The target is the bacterial alpha-ketoglutarate-dependent dioxygenase AlkB.

Target sequence: MSNQLFPIEGEILPTDGSAVLLPAFLDHITADDLLTELLGSLRWEEPQLMMFGKSVTEPRLSTWHADPGLNYTYSGLERIAQPWTTQLLHVRQLCETVTSHTFNGVLVNLYRNGSDHLGWHSDDEKVNGPEPIIASISLGADRRFDFRHRDTKEVVSTTLSHGSLLVMSGLSQKCWVHRLPKTPRLEQPRINLTFRHLFPQ

Starting minibinder: MTFEEVFEEFLEKFLEFVEFLKEKVGNINVSEEQAEEFFEHFWDNAFENPGIDRSFESMVEQFFDFYDIEDNSKELLEEFENR

In silico complex, binder last:
Amino acid sequence: MSNQLFPIEGEILPTDGSAVLLPAFLDHITADDLLTELLGSLRWEEPQLMMFGKSVTEPRLSTWHADPGLNYTYSGLERIAQPWTTQLLHVRQLCETVTSHTFNGVLVNLYRNGSDHLGWHSDDEKVNGPEPIIASISLGADRRFDFRHRDTKEVVSTTLSHGSLLVMSGLSQKCWVHRLPKTPRLEQPRINLTFRHLFPQ
Amino acid sequence: MTFEEVFEEFLEKFLEFVEFLKEKVGNINVSEEQAEEFFEHFWDNAFENPGIDRSFESMVEQFFDFYDIEDNSKELLEEFENR
Repeated sequence: MSNQLFPIEGEILPTDGSAVLLPAFLDHITADDLLTELLGSLRWEEPQLMMFGKSVTEPRLSTWHADPGLNYTYSGLERIAQPWTTQLLHVRQLCETVTSHTFNGVLVNLYRNGSDHLGWHSDDEKVNGPEPIIASISLGADRRFDFRHRDTKEVVSTTLSHGSLLVMSGLSQKCWVHRLPKTPRLEQPRINLTFRHLFPQ
Repeated sequence: MTFEEVFEEFLEKFLEFVEFLKEKVGNINVSEEQAEEFFEHFWDNAFENPGIDRSFESMVEQFFDFYDIEDNSKELLEEFENR
């Protein structure tokens, strides 16, 4: 197992898992360039699902990039792996170096403005393994990010800023849910790169 | 319809149903805040779990189970919708 990055400093979760925030992981020039490039180059998808008999557009755009053949299923919709780009491989390598773990896929989310959001969930699908290590890079607008403990209902909040890295590990997905709530009147976009290691079969 | 439009439409319908339910059954101890929380939880869970029945009737049935309401959820929902 790899070394803990910051076992005490930067730790957000009080118990039952780890979420360590590195607020200046990418410098602003690198983060600005990456944001601009990804906004213009990725093939963003806008998935639909049926809710209460109505077609609902998900309140964010997304795309899945991974090693060839590592498809990812979300809400009953299989996401076909897009090939790694030079930019995504570079960020993956930075994350692998800091965490001492390997990643074979990245879910990329675009929150076009403050009305786009993500409700309470965990990254606890079987293909992610029993105690996944998730490396989450934020680009663009600052957004609030909440954790809620599944049993105690304790809520812990932080802000995910431009160029930051959040590393979730241990029992974080088993014991906590997380969300990215709406931010009223925010017009600027945010991209999130959530690197993970899938275990197919 | 947009995510927000569907959410707001059906939250309003659900809260009206809960008030109808309180009048009809009489001994239901569920606050408006609790009903809102239940609706939001069901809504968020639907995006995480691909096997969940996403019908309004299914959500109401789960609400009855969660709050130990023994009455027939389908009959009461039909009565509400026919008012």

All structures and outcomes here come from computer prediction, not laboratory measurement.

The binder's Trp43, in helix 2, rests against target Met51 and Phe52. What does Trp43Phe do?

The modelled interface improves greatly, and this candidate becomes the current lead. Phe43 keeps both partners, while binder Met1 gains a backbone hydrogen bond with target Ser55 and binder Phe3 loses target Val56. The smaller ring may fit this hydrophobic patch more comfortably.

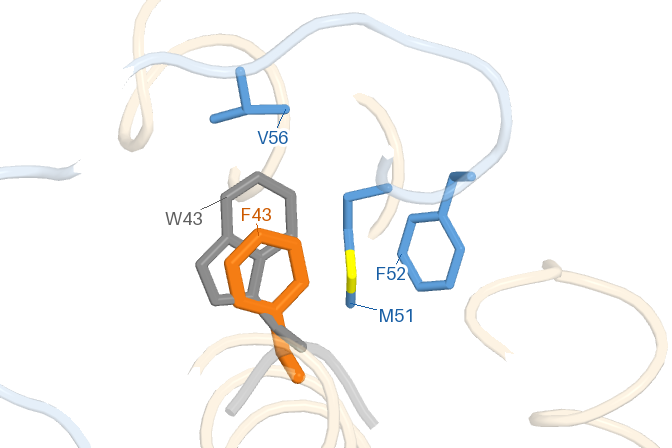
Trp43Phe beside target Met51, Phe52 and Val56, with the old side chain gray, the new one orange and target residues blue. Each close-up shows one of several predicted models, with close polar atoms joined by dashes; some don't hold up in repeat predictions, and the text doesn't count them.

In helix 1, binder Phe10 touches target Phe52 and Lys54. How does Phe10Trp fare?

It scores far below the current lead. Trp10 still meets Phe52 but loses Lys54, suggesting that the bulkier ring cannot settle against both.

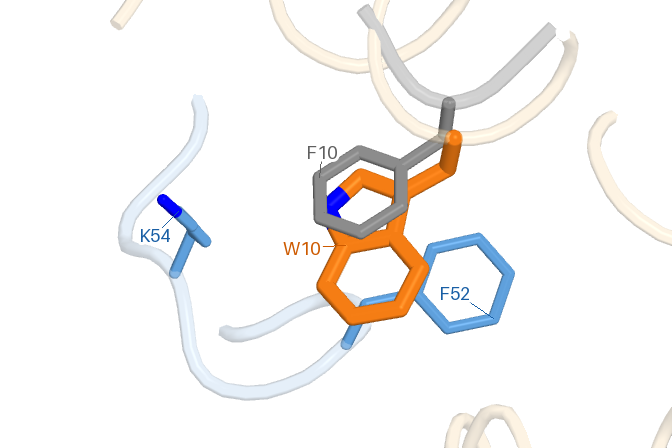
Phe10Trp with target Phe52 and Lys54.

The binder's loop residue Ser55 grazes target Phe52, and its helix 3 residue Phe56 packs against the same ring. What follows from Ser55Tyr + Phe56Glu?

The pair is predicted to be severely damaging. The binder cannot be placed reliably, so its new contacts are unknown. A charge beside a hydrophobic ring is a plausible cause, but either mutation could be responsible.

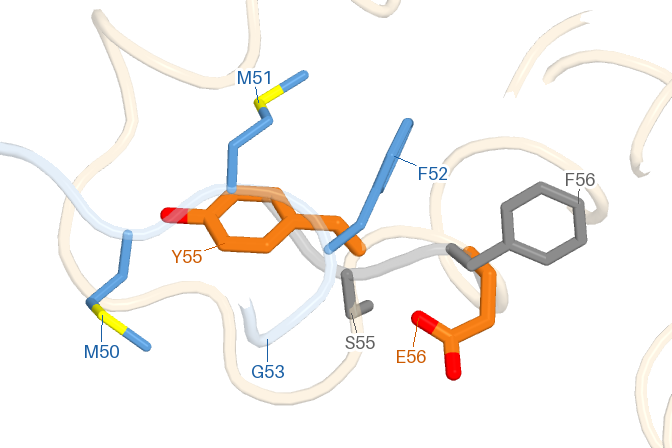
Ser55Tyr + Phe56Glu laid onto the earlier pose, near target Met50, Met51, Phe52 and Gly53.

Binder His41, in helix 2, only brushes target Arg148. What is the effect of His41Phe?

It is predicted to be advantageous and is carried forward. Phe41 packs against target Trp120, and binder Arg54 gains a hydrogen bond to the backbone of target Ser75. A less polar ring probably suits the tryptophan surface.

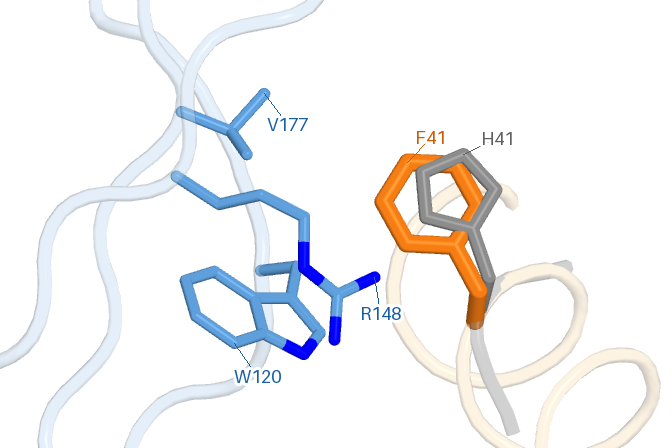
His41Phe with target Trp120, Arg148 and Val177.

Binder Phe3, in helix 1, contacts target Pro59 and His117. Binder Asp44, in helix 2, lies against target Gly119 and Trp120 and hydrogen-bonds to the latter's backbone. How does Phe3Tyr + Asp44Tyr compare with the current lead?

The modelled interface deteriorates sharply. Both tyrosines keep their packing partners, but the hydrogen bond disappears. Binder Met1 also loses its backbone bond with target Thr57, binder Glu40 its salt bridge with target Arg179, and binder Phe41 its contact with Trp120. Losing aspartate's bond may matter, though the two mutations are not separated.

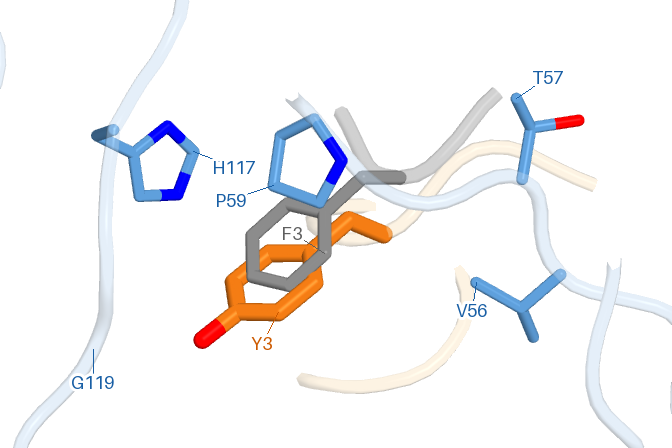
Phe3Tyr with target Val56, Thr57, Pro59, His117 and Gly119.

What happens when Phe3Glu replaces the binder ring that sits against target Pro59 and His117?

It is predicted to impair binding severely. Glu3 hydrogen-bonds to His117 but gives up the packing, and binder Glu40, Phe41 and Arg54 lose their respective links to target Arg179, Trp120 and Ser75. A polar bond apparently cannot replace the broad face of a ring here.

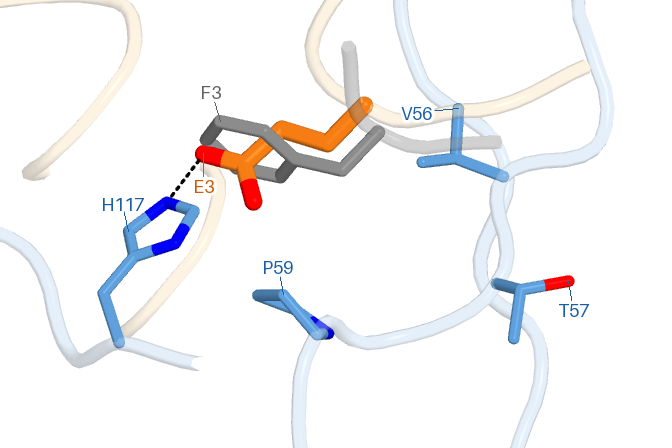
Phe3Glu with target Val56, Thr57, Pro59 and His117.

The binder's loop residue Arg54 packs against target Leu49 and Met51, pairs backbone to backbone with Phe52 and hydrogen-bonds to the Ser75 backbone. Binder Phe10 touches target Phe52 and Lys54. What comes of Phe10Tyr + Arg54Phe?

This candidate scores far below the current lead. Its position on the target is too uncertain to read contacts from. Disturbing two neighbours of target Phe52 may undermine the interface, but this result alone cannot divide the blame.

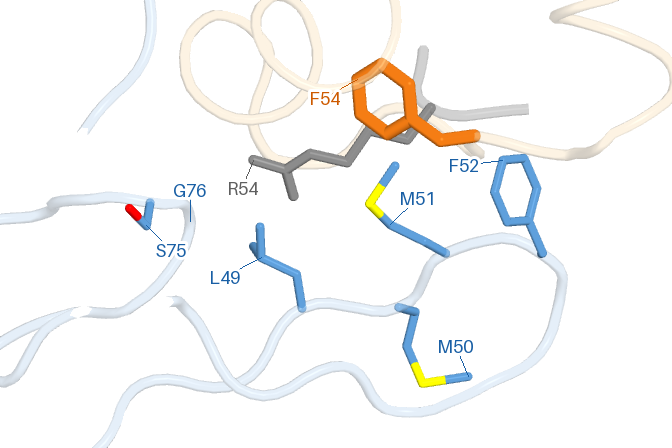
Arg54Phe with target Leu49, Met51, Phe52 and Ser75.

Binder Phe3 still leans on target Pro59 and His117. How does Phe3Ala turn out?

It is predicted to be highly damaging. Ala3 only skims target Val56, Thr57 and Pro59. The binder also loses Glu40's salt bridge and, at target Trp120, Phe41's packing and Asp44's hydrogen bond. As with glutamate, the losses reach helix 2, so the ring may help position the whole binder.

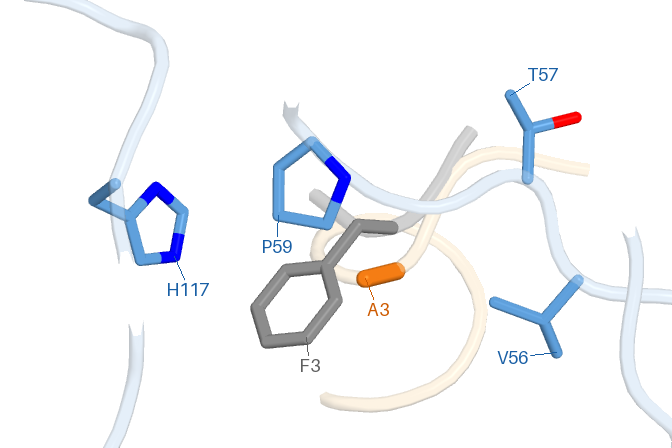
Phe3Ala with target Val56, Thr57, Pro59 and His117.

Binder Phe41 rests on target Trp120. What does Phe41Trp bring?

The modelled interface deteriorates greatly. Trp41 leaves Trp120 and scarcely reaches target Arg148. Binder Val6 loses target Lys54, and the binder's Glu40 salt bridge and Asp44 hydrogen bond go too. Since histidine also does less well than phenylalanine, the site seems to favor a nonpolar ring of modest size.

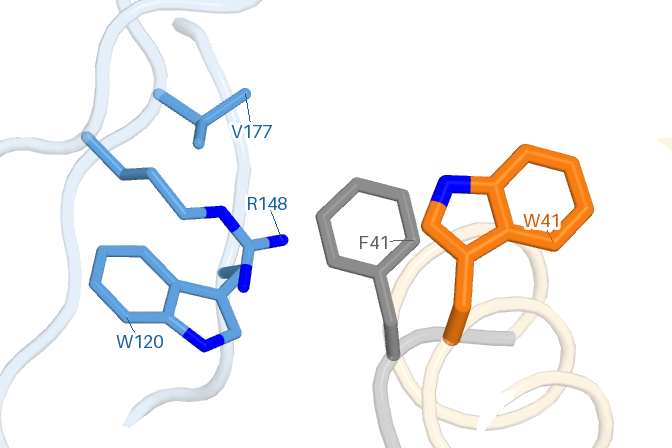
Phe41Trp with target Trp120, Arg148 and Val177.

Binder Arg54 links target Leu49, Met51, Phe52 and Ser75. What does Arg54Phe do on its own?

It is predicted to impair binding greatly. Phe54 packs against target Met50 and Met51 and keeps the backbone pairing with Phe52, but loses Leu49 and Ser75. Binder Glu48 parts from target Gly119, and binder Glu40 loses its salt bridge. A rigid ring probably cannot reproduce arginine's long reach and polar tip.

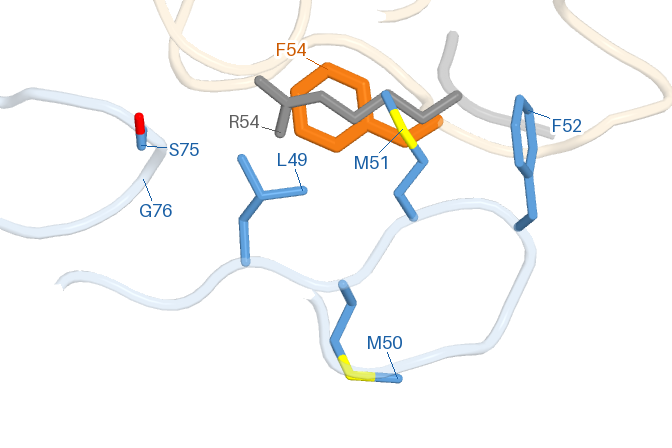
Arg54Phe with target Leu49, Met50, Met51, Phe52 and Ser75.

Binder Ser55 lightly touches target Phe52, while binder Phe56 packs against it. Where does Ser55Phe + Phe56Ser stand?

It scores far below the current lead, and no dependable bound arrangement emerges. A ring at position 55 apparently cannot stand in for one at 56, although the added bulk could itself be harmful.

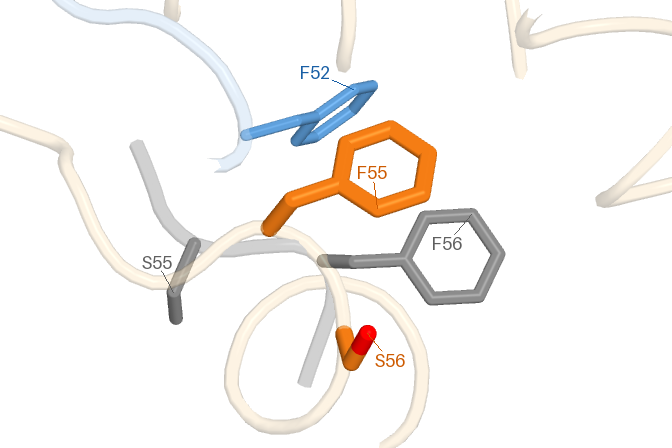
Ser55Phe + Phe56Ser laid onto the earlier pose, beside target Phe52.

How does the interface respond to Arg54Asp, at the binder residue contacting target Leu49, Met51, Phe52 and Ser75?

The mutation is predicted to be very damaging. Asp54 keeps only Met51, losing even the backbone pairing with Phe52. New contacts from binder Phe3 to target Val56 and binder Pro50 to target Gly76 do not compensate. Aspartate is likely too short and polar to lie along this hydrophobic strand.

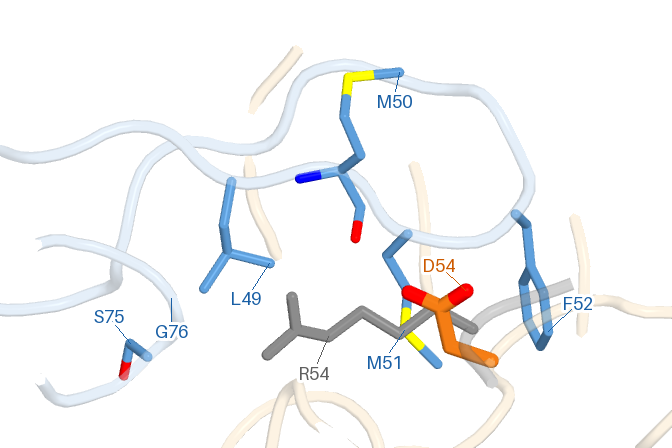
Arg54Asp with target Leu49, Met51, Phe52, Ser75 and Gly76.

Binder Glu48, in helix 2, forms a salt bridge with target Arg60, hydrogen-bonds to Ser75 and the Gly119 backbone, and packs against Leu118, Gly119 and His121. What results from Glu48Gly?

The modelled interface deteriorates steeply. Gly48 offers only a backbone hydrogen bond to target Tyr74. Binder Phe41 gains target Arg148 and binder Arg54 gains target Met50, but binder Glu4 and Glu40 lose their salt bridges. Glutamate's charge and length probably anchor this end of the helix.

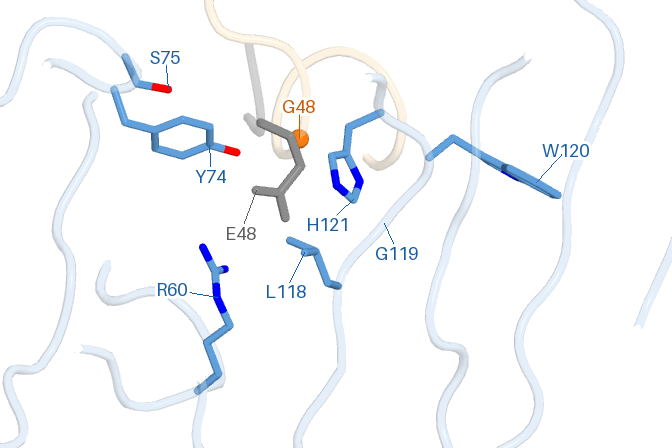
Glu48Gly with target Arg60, Tyr74, Ser75, Gly119 and His121.

Binder Glu4, in helix 1, packs and forms a salt bridge with target Lys182, while binder Asn45, in helix 2, just brushes target Trp120. How does Glu4Asp + Asn45Met fare?

It is predicted to improve binding and becomes the current lead. Asp4 keeps the salt bridge, and Met45 packs against target Trp120 and Val177. Binder Phe41 gains target Arg148, and binder Asn49 gains target His121 and a hydrogen bond to the Trp120 backbone, though binder Arg54 loses its bond to the target's Ser75 backbone. Fuller hydrophobic coverage may explain the gain, but neither mutation is tested alone.

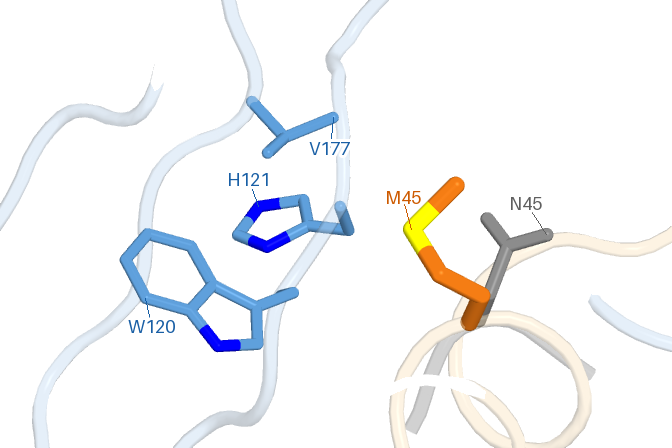
Asn45Met with target Trp120, His121 and Val177.

In this lead, binder Glu48 engages target Arg60, Leu118, Gly119 and His121. What does Glu48Gly do in the new setting?

It scores below the current lead. Gly48 merely grazes target Ser75, and although binder Pro50 now packs there, binder Asn49 loses target Trp120, His121 and Ser122. Glutamate may also steady the neighbouring binder loop, which a flexible glycine would loosen.

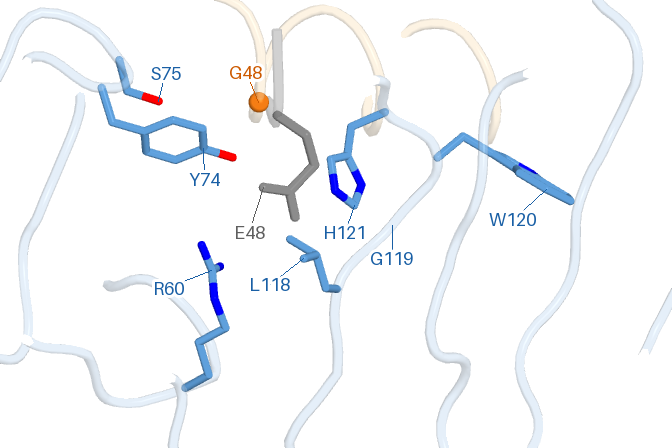
Glu48Gly with target Arg60, Ser75, Leu118, Trp120 and His121.

Binder Phe10 remains against target Phe52 and Lys54. What is the outcome of Phe10Ile?

It is predicted to be damaging. Ile10 keeps Phe52 but loses Lys54, which forms a salt bridge with binder Glu9. Binder Phe39, Ala46 and Asn49 lose target Phe52, Met51 and Ser122, respectively. Together with the tryptophan result, this suggests that shape matters here as well as hydrophobicity.

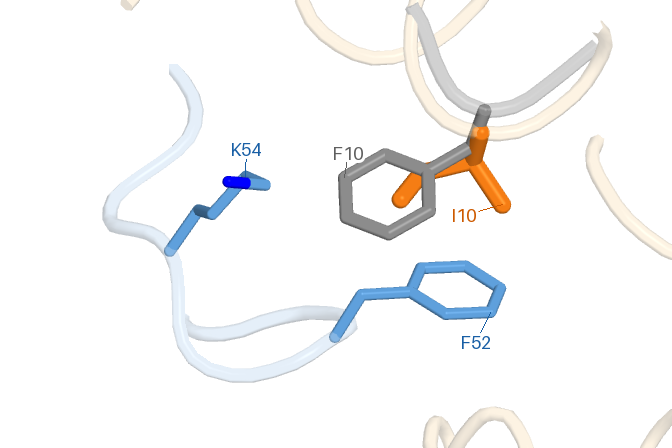
Phe10Ile with target Phe52 and Lys54.

The best design carries Glu4Asp + His41Phe + Trp43Phe + Asn45Met and scores far above the start, with a confidently predicted interface.

Its sequence: MTFDEVFEEFLEKFLEFVEFLKEKVGNINVSEEQAEEFFEFFFDMAFENPGIDRSFESMVEQFFDFYDIEDNSKELLEEFENR

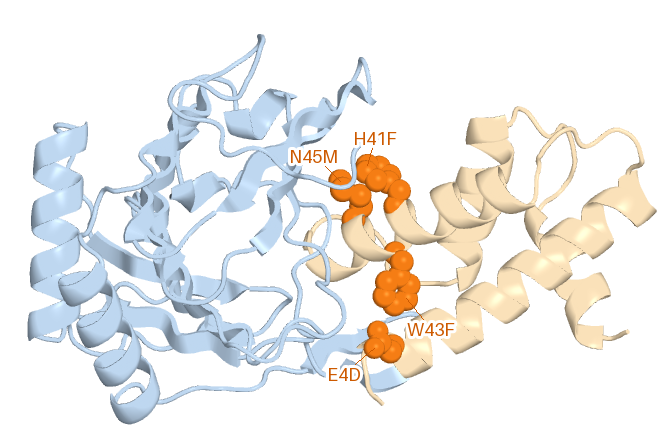
The final complex, with the target pale blue, the binder pale orange and side chains that differ from the start as orange spheres.

The predictions favor a binder that surrounds target Met51 and Phe52 with hydrophobic side chains, here Phe10, Phe39, Phe43, Ala46, Phe47, Phe56 and Met59. They also favor binder Phe3 against target Pro59 and His117, and binder Phe41 against target Trp120. Binder Met45 extends that packing, although its predicted benefit is seen only alongside Asp4.

Among the binder's polar residues, the predictions favor a long arginine at 54, lying along target Leu49 and Met51, and a glutamate at 48 that reaches target Arg60. The best design also keeps an acid at 4 for target Lys182 and an aspartate at 44 for the target's Trp120 backbone.

They argue against tryptophan at binder positions 10, 41 and 43, isoleucine at 10, a tiny or acidic residue at 3, glycine at 48, and phenylalanine or aspartate at 54. Polar replacements for Phe56 and tyrosines at 3 and 44 also look unfavorable, though that evidence comes only from paired mutations.